Interviewer: A phenylalanine on one of the target's strands stands out at this site, with helices alongside and a glutamate-bearing loop nearby. The target is an ABM domain-containing protein from Streptomyces: MESVVVISTLRLREDRADEARKVIESLVARTHEDAGCLTFAAHEDAADPLTMVLVERWASQQAVDEHSQAPYLAEAMGRVGELLAAEPEIRFLNPLGYGTADKATLR

The starting design is a 94-residue minibinder: MSNIERLVAEARKHFTEEEAAEIERRLEEIARRGASDPALGELLYKIYFHLALLAGRRKLREEFGGDDEEDERFRREQLRRVRRDIRRAERLLD

Predicted structure:
């Protein structure tokens, strides 16, 4: 069964960025407790510290759907939402299978 | 109580009873028909995010304050995004 890849891009408000980072740090820790979570990794854009990118892998679409509805996620998103400068960009991705599996598969 | 019912209930103060019932019915149908579909999963995730924003806004206002006009603009924007993404999801189901 193919894992599901999600990319979420968050634009942090300059005056609230440290608050947002703390909320996301706690969200990461809690999300890692979910058995269906294979990767949930926060990154900062190398040129823009106000752009955070979450790279996620979930064991199945069911796993990410359950995460999407989880009370812990709703609480974190409610806290972080006022701390963002723009609507988050969220993309669930289907692999295209180009190239060799070793280099084309996110592990 | 389903997670959708919980999310709508937590944001209920931002909706009329008619709006809440409408949104809840449409989300239940989307979630039921779109189970295990990544495109619908993406749209539902975005919808749940905006509902969570509405629920959290009240909590942060109690803690930090704000003004009523700013709150109303925030509410209108989140509702618009919720309805937009519901419509997108319904088109995918057709």
């Amino acid at each position: 069964m193919e894992s599901v890849v999600v990319i979420s891009t968050l634009r942090l408000r300059e005056d609230r960025a440290d608050e947002a980072r703390k909320v996301i740090e706690s969200l990461v820790a809690r999300t890692h407790e979910d058995a269906g979570c294979l990767t949930f990794a926060a990154h900062e854009d190398a040129a823009d510290p106000l752009t955070m990118v979450l790279v996620e892998r979930w064991a199945s679409q069911q796993a990410v759907d359950e995460h999407s509805q989880a009370p812990y996620l709703a609480e974190a998103m409610g806290r972080v939402g006022e701390l963002l400068a723009a609507e988050p960009e969220i993309r669930f991705l289907n692999p295209l299978g180009y190239g060799t599996a070793d280099k084309a598969t996110l592990r | 109580m389903s997670n959708i019912e919980r999310l709508v209930a937590e944001a209920r103060k931002h909706f009329t009873e008619e709006e809440a019932a409408e949104i809840e019915r449409r989300l239940e149908e989307i979630a039921r028909r779109g189970a295990s579909d990544p495109a619908l999963g993406e749209l539902l995730y975005k919808i749940y995010f905006h509902l969570a924003l509405l629920a959290g806004r009240r909590k942060l206002r109690e803690e930090f304050g704000g003004d009523d006009e700013e709150d109303e603009r925030f509410r209108r924007e989140q509702l618009r995004r919720v309805r937009r993404d519901i419509r997108r999801a319904e088109r995918l189901l057709d």

How do they meet?

Designer: Every structure and outcome here is computed, and none is measured. The binder's third helix makes most of the contacts. Its Glu42 and Tyr45 lie against that phenylalanine, target Phe92, while its Phe49 meets target Met77 and Pro88. From the fourth helix, binder Arg81 and Arg84 form salt bridges with target Glu87.

Interviewer: Is binding lower or higher after E42Q and K46F, both in the third helix?

Designer: Far lower, by prediction. In the incumbent, the best design so far, Glu42 hydrogen-bonds to the backbone of target Phe92, and Lys46 touches target Ile90. The variant removes both charges and cannot be placed reliably, so neither change can be singled out.

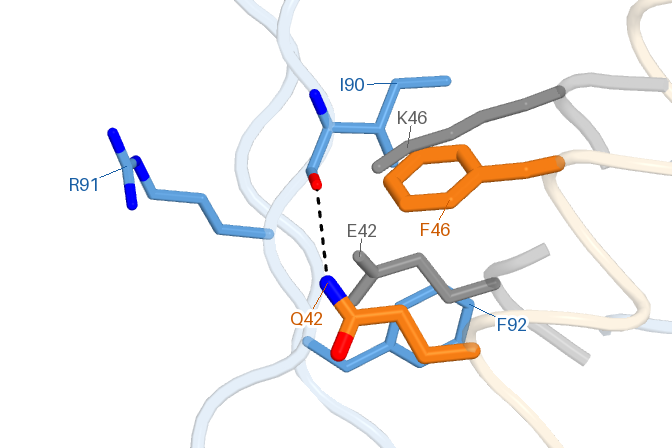
E42Q and K46F beside target Ile90, Arg91 and Phe92, with old side chains gray, new ones orange and target residues blue. Each close-up shows one of several predicted models, with close polar atoms joined by dashes; the text counts only contacts that most of the models share.

Interviewer: Does the binder attach better after Y45A and R57E, in the same helix?

Designer: No, it is expected to attach about as before. Binder Ala45 keeps target Ile90 and Phe92 but gives up Ser68 and Leu73, and reversing the charge at 57 ends a salt bridge to target Glu82. Those contacts seem dispensable, unless the changes offset each other. Neither is kept.

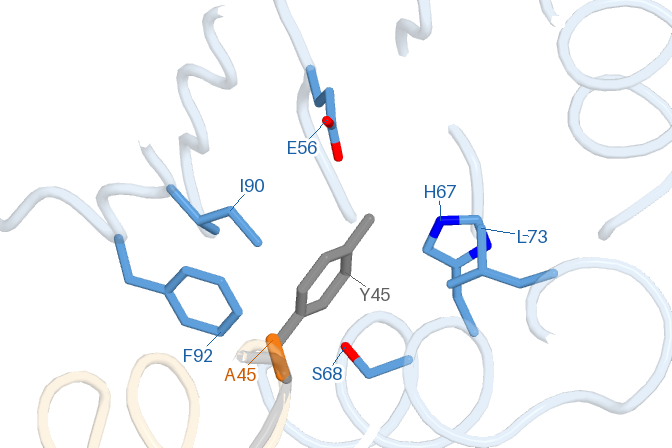
Y45A among target Ser68, Leu73, Ile90 and Phe92.

Interviewer: What's the verdict on E42R with L60M?

Designer: Unfavourable, with weaker predicted binding. Binder position 42 turns positive beside target Arg91, and the leucine touching target Glu82 becomes a more flexible methionine. Repulsion from Arg91 is plausible, but there is no dependable pose to show it.

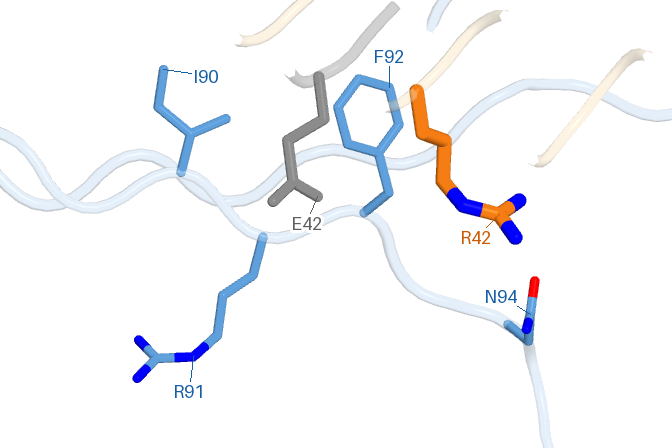
E42R near target Ile90, Arg91, Phe92 and Asn94.

Interviewer: Is the G41R and F49W variant predicted to improve on the incumbent?

Designer: No, it is a large step backward. Binder Gly41 only grazes target Gln61, Asp65 and Phe92, while Phe49 already fits against target Met77 and Pro88. Both changes add bulk to the third helix and may crowd the interface, though the variant's placement is uncertain.

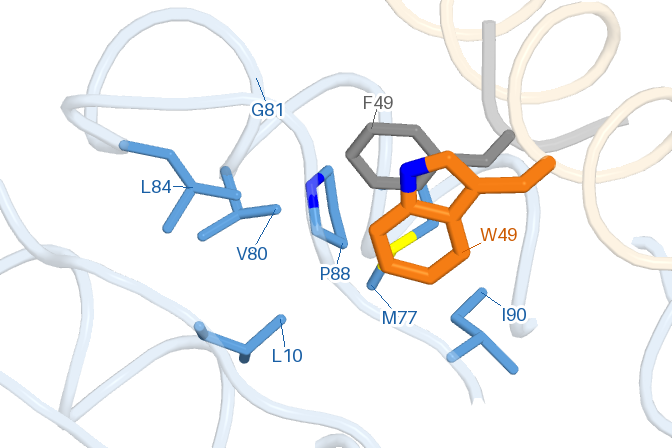
F49W among target Met77, Val80, Leu84 and Pro88.

Interviewer: How do P38V and G56Y, toward opposite ends of that helix, alter recognition of the target?

Designer: Modelled recognition improves. The old proline and glycine hardly reach the target. Now Val38 rests against target Val4, Phe92 and Asn94, and Tyr56 covers target Gly78, Arg79 and Glu82. Binder Ser36 also gains a hydrogen bond to target Asp65, while Glu42 leaves target Ile90. Burying more surface probably helps, though either change could be responsible. This variant becomes the incumbent.

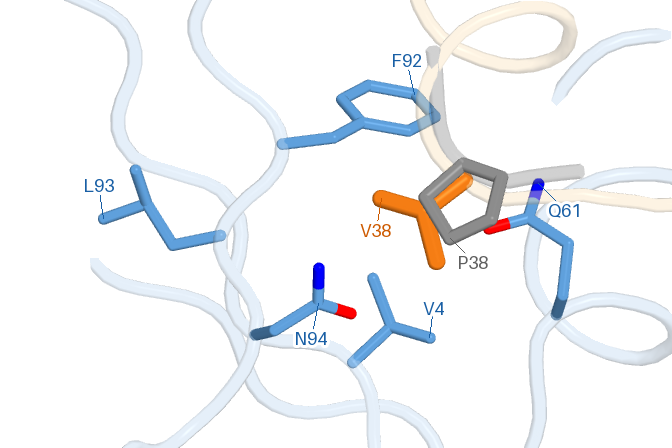
P38V beside target Val4, Gln61, Phe92 and Asn94.

Interviewer: Is the N3H and E42F variant going to bind worse?

Designer: Yes, far worse in the prediction. Asn3, in the binder's first helix, hydrogen-bonds to the backbone of target Gln69, as Glu42 does to that of target Phe92. Rings replace both polar side chains, and no trustworthy arrangement emerges to show which change matters.

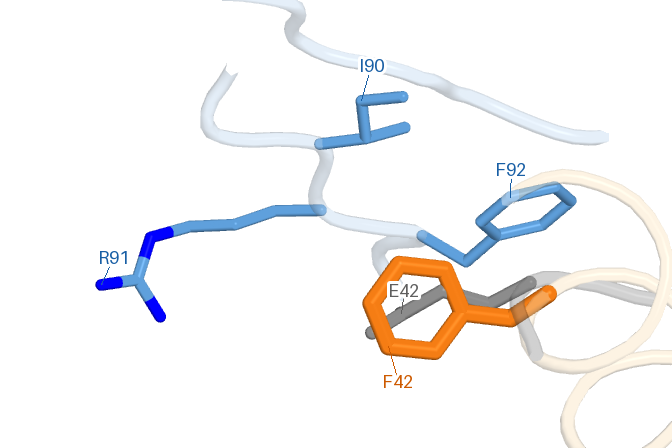
E42F next to target Ile90, Arg91 and Phe92.

Interviewer: Is binding lower or higher when E42F comes with Y45I?

Designer: Predicted binding is much lower. Binder Phe42 touches target Ile90 and Phe92 but loses the backbone hydrogen bond, and Ile45 retains only target Ser68 and Phe92. Binder Asn3 and Ser36 lose their hydrogen bonds too. Since alanine at 45 is tolerated in an earlier pair, suspicion leans toward E42F.

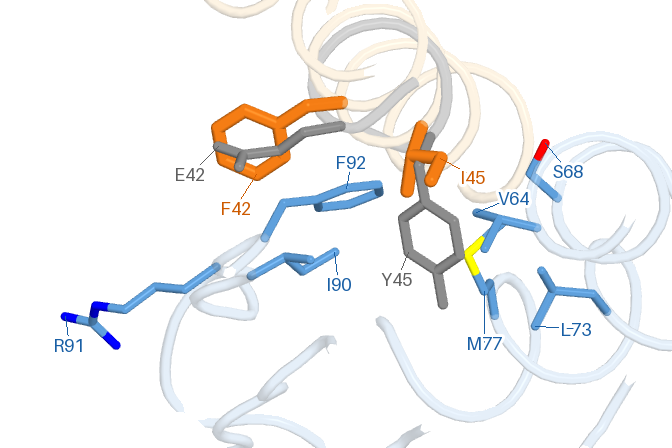
Y45I and E42F with target Ser68, Leu73, Ile90 and Phe92.

Interviewer: Does the binder attach better after G41R and F49N?

Designer: No, it is modelled to attach far less well. Binder Arg41 hydrogen-bonds to target Gln61 and touches Phe92, but the small, polar Asn49 abandons target Met77 and Pro88. Hydrogen bonds from binder Ser36, Lys46 and His50 vanish, and binder Glu77 approaches the like-charged target Glu87. Losing the nonpolar ring is a likely cost, although arginine may contribute.

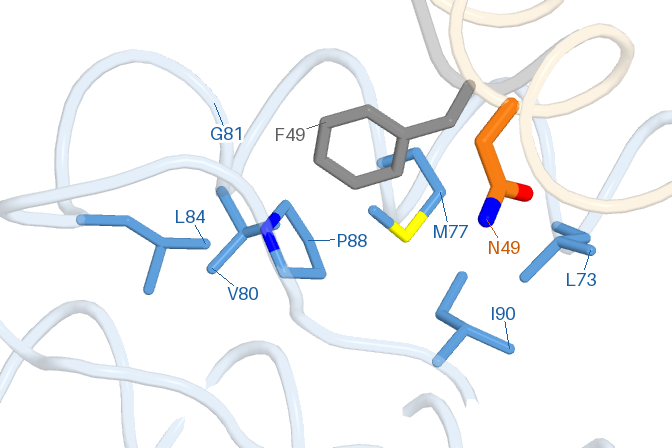
F49N among target Met77, Pro88 and Ile90.

Interviewer: What's the verdict on R57Q with R81H?

Designer: Unfavourable, as computed binding weakens. The binder's two arginines form salt bridges with target Glu82 and Glu87, respectively. Its new Gln57 finds no lasting partner, and the shorter, mostly neutral His81 only brushes target Glu87. Lost charge pairing is the likely explanation, perhaps chiefly at 81, since the earlier pair containing R57E is tolerated.

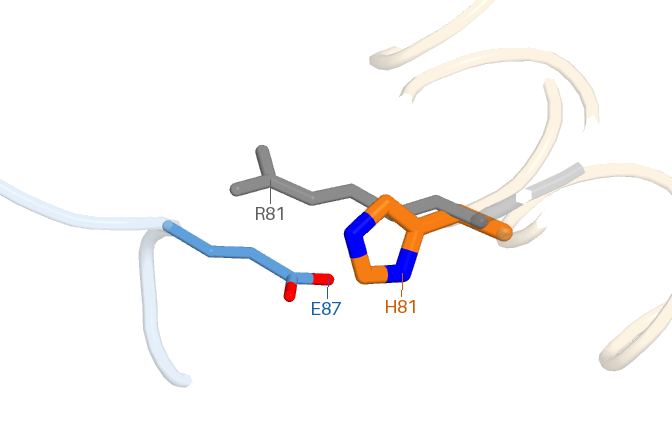
R81H beside target Glu87.

Interviewer: Is the S36Q and E42Y variant a predicted improvement on the incumbent?

Designer: No, it falls well behind. In a binder loop, Gln36 drops serine's hydrogen bond to target Asp65. Binder Tyr42 leaves target Arg91 and Phe92 and bonds to the backbone of target Ile90, which binder Lys46 releases. Binder Asn3 switches its hydrogen bond from target Gln69 to Asp65. The tyrosine may be displacing useful contacts along the strand.

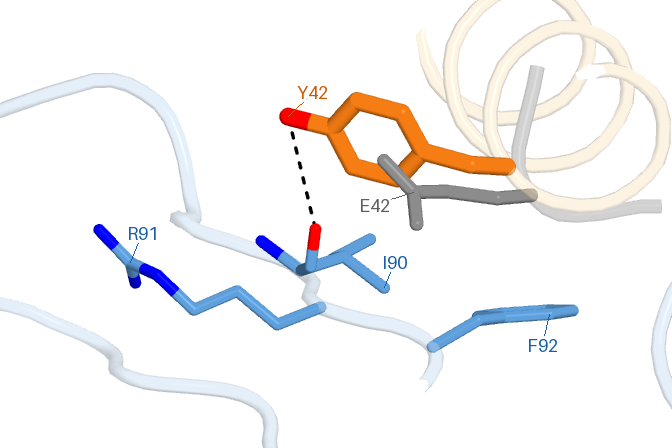
E42Y alongside target Ile90, Arg91 and Phe92.

Interviewer: How do L7Y and R84K alter the way the binder recognises the target?

Designer: Recognition is predicted to worsen. In the binder's first helix, Leu7 skims target Ala74, whereas Tyr7 and its neighbour Arg6 lean on target Gln69, and Asn3 loses its hydrogen bond there. Binder Lys84 stays positive yet drops the bridge to target Glu87, so arginine's reach may matter. The bridge from binder Arg57 and the hydrogen bond from Ser36 go too.

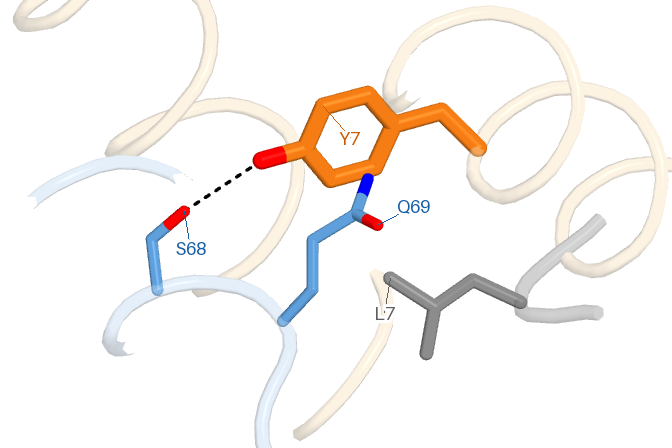
L7Y near target Ser68 and Gln69, with the old binder laid onto the new pose.

Interviewer: Is the S36N and A52L variant going to bind worse?

Designer: Yes, it is expected to. Binder Asn36 fails to keep serine's hydrogen bond to target Asp65. In the third helix, Leu52 meets target Ala74 just as alanine does, so the extra bulk gains no partner. Binder Asn3 also loses its bond to the backbone of target Gln69. The missing hydrogen bonds may account for the decline.

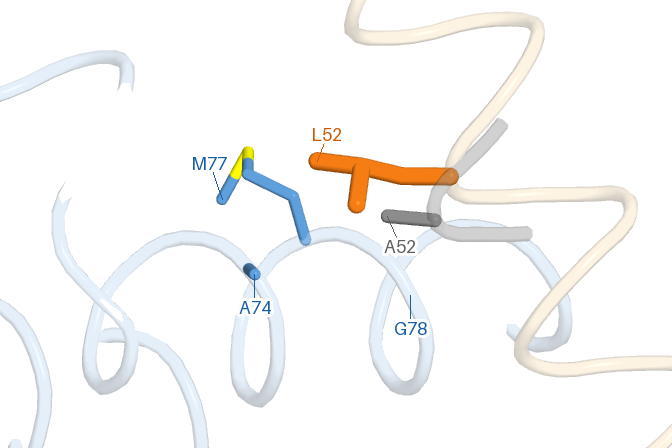
A52L facing target Ala74, Met77 and Gly78.

Interviewer: Is binding lower or higher after F49D and L53E?

Designer: Far lower, as modelled. The incumbent's Phe49 lies on target Met77 and Pro88, and its Leu53, one turn along, on target Gly78 and Gly81. Burying two acids against that uncharged surface would probably be costly, but the variant's position is too uncertain to reveal its contacts.

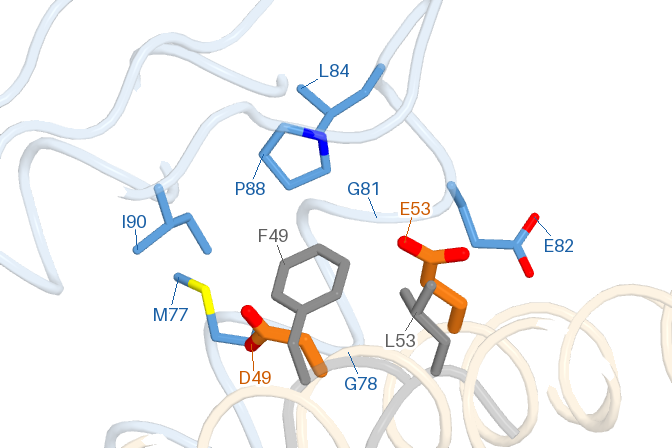
F49D and L53E laid onto the earlier design's pose, near target Met77, Gly78, Gly81 and Pro88.

Interviewer: Does the binder attach better after D37N and E42K?

Designer: No, the prediction has it attaching much less well. Asp37, at the start of the binder's third helix, scarcely reaches target Gln61, while Glu42 engages target Arg91 and Phe92. No reliable complex results. Lysine may be repelled by Arg91, but neutral replacements also appear only in poorer variants, which suggests that the glutamate itself is valuable.

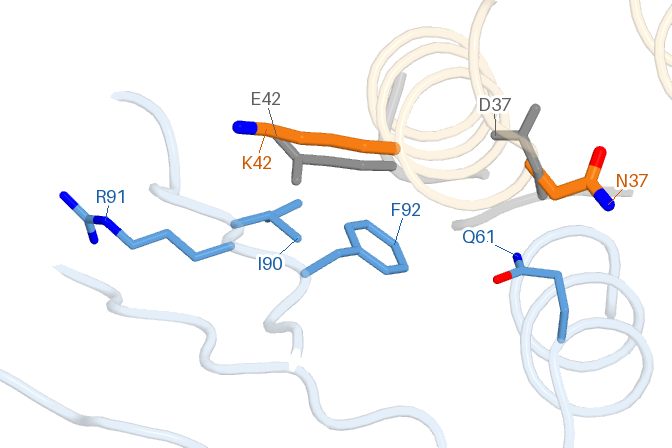
E42K and D37N with target Gln61, Ile90, Arg91 and Phe92.

Interviewer: What's the verdict on Y45P with R81S?

Designer: Strongly unfavourable for predicted binding. Binder Tyr45 spans target Ser68, Leu73, Ile90 and Phe92, and Arg81 pairs with target Glu87. Proline, unlike alanine, could kink the third helix, and serine cannot form a salt bridge. Both explanations are inferences, as the variant has no clear placement.

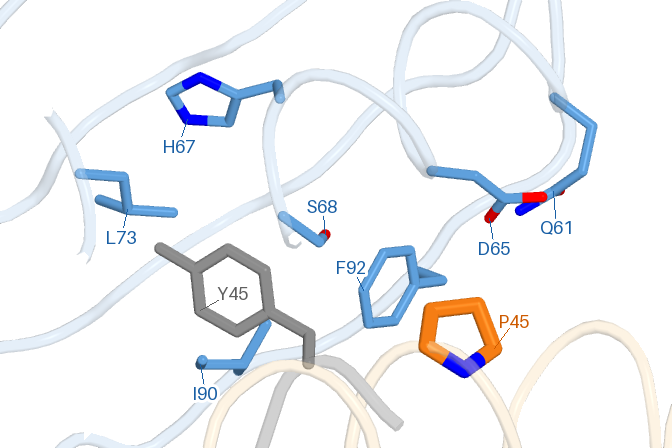
Y45P among target Ser68, Leu73, Ile90 and Phe92.

Interviewer: Is the L53E and R81A variant expected to improve on the incumbent?

Designer: No, it is a step backward. Binder Glu53 keeps target Gly81 but loses Gly78, and Ala81 gives up the bridge to target Glu87. Binder Ala52 gains target Met77, yet Ser36 loses its hydrogen bond, and Arg57 and Leu60 both leave target Glu82. An added acid near that glutamate may compound the loss of the arginine.

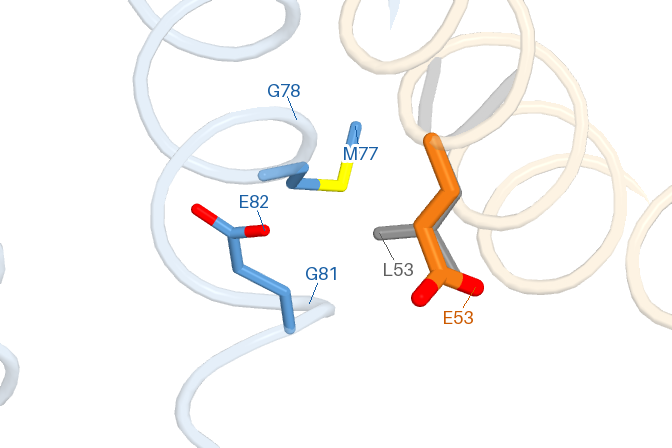
L53E beside target Met77, Gly78, Gly81 and Glu82.

Interviewer: How do K46D and R57I, both in the third helix, alter recognition?

Designer: Computed recognition worsens sharply. In the incumbent, Lys46 rests on target Ile90 and hydrogen-bonds to its backbone, while Arg57 pairs with target Glu82. Aspartate's side chain cannot donate that bond, and isoleucine has no charge. Those losses may explain the result, though the new contacts cannot be read with confidence.

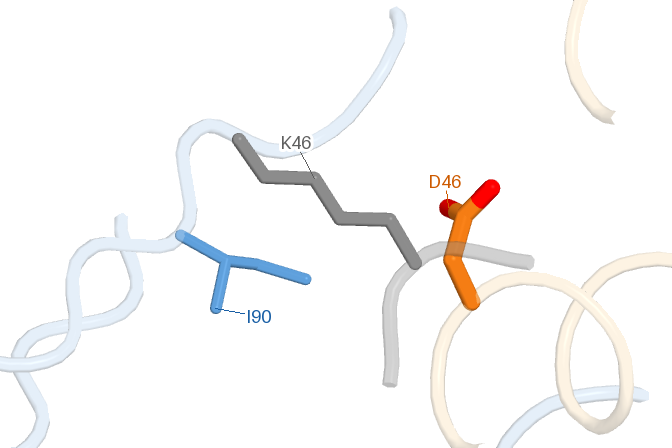
K46D next to target Ile90.

Interviewer: Is the G41S and L53Q variant going to bind worse?

Designer: No, it is predicted to bind far better. Where glycine only grazes the surface, binder Ser41 hydrogen-bonds to target Gln61 and Asp65 and touches Phe92. Binder Gln53 trades leucine's contacts with target Gly78 and Gly81 for a hydrogen bond to the backbone of target Met77. Binder Asn3 now bonds to target Asp65 and the side chain of Gln69, while Ser36 lets go of Asp65. Neutral polar groups seem to suit both spots, though their shares cannot be separated. This variant becomes the incumbent.

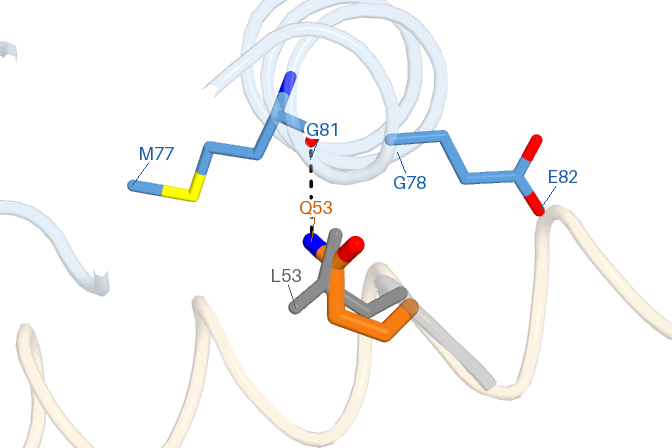
L53Q beside target Met77, Gly78, Gly81 and Glu82.

Interviewer: Is binding lower or higher after R6Q and Q53V?

Designer: Much lower, by prediction. In the binder's first helix, Gln6 retains little of arginine's contact with target Gln69. Binder Val53 has no side-chain donor for the backbone of target Met77 and merely skims that helix. Binder Asn3 shifts from target Asp65 toward Gln69, and Lys59 loses a salt bridge to target Glu75. Hydrogen bonds gained from binder Asp37 to target Gln61 and from Glu42 to target Phe92 apparently do not compensate.

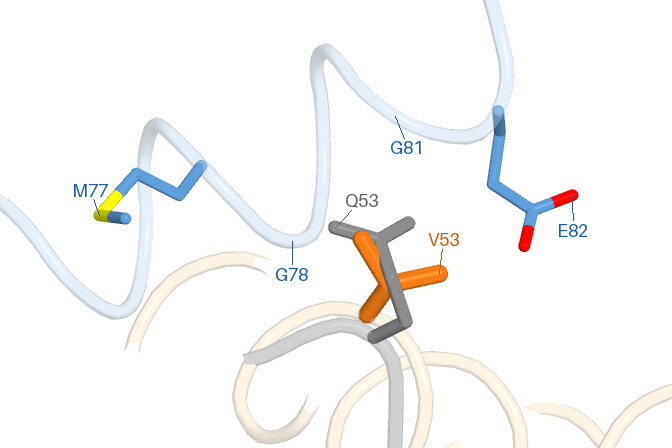
Q53V beside target Met77, Gly78, Gly81 and Glu82.

Interviewer: Which design is best overall?

Designer: The one carrying P38V, G41S, L53Q and G56Y. It is predicted to bind far better than the start, with a confidently modelled interface. Its sequence is: MSNIERLVAEARKHFTEEEAAEIERRLEEIARRGASDVALSELLYKIYFHLAQLAYRRKLREEFGGDDEEDERFRREQLRRVRRDIRRAERLLD

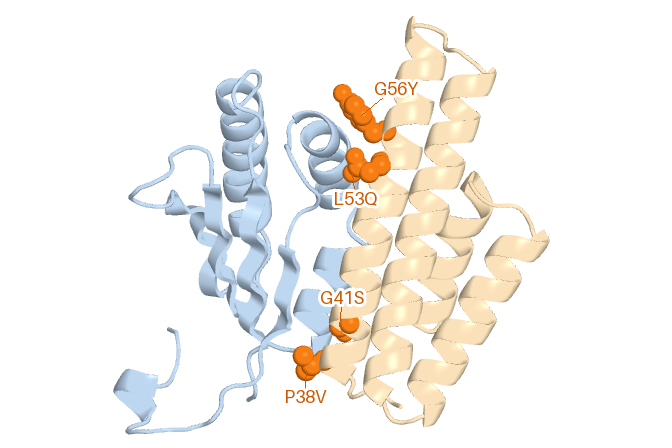
The whole final complex, with the target pale blue, the binder pale orange and the side chains from P38V, G41S, L53Q and G56Y as orange spheres.

Interviewer: What does this target want from a binder?

Designer: The predictions favour a helix with a nonpolar centre and well-placed polar groups around it. Binder Phe49 covers target Met77 and Pro88, while Val38, Glu42, Tyr45 and Lys46 line the target strand from Ile90 to Phe92. Every variant replacing Glu42, Lys46 or Phe49 fares worse, though always alongside a second change.

Around that centre, they favour a small hydroxyl at binder position 41 for target Gln61 and Asp65, an amide at 53 for the backbone of target Met77, and an aromatic ring at 56 over target Gly78 and Arg79. From the other helices, Asn3 supplies hydrogen bonds, and arginines at 81 and 84 pair with target Glu87. The predictions weigh against acids at binder positions 46, 49 or 53, rings or positive charges at 42, arginine at 41 and proline at 45.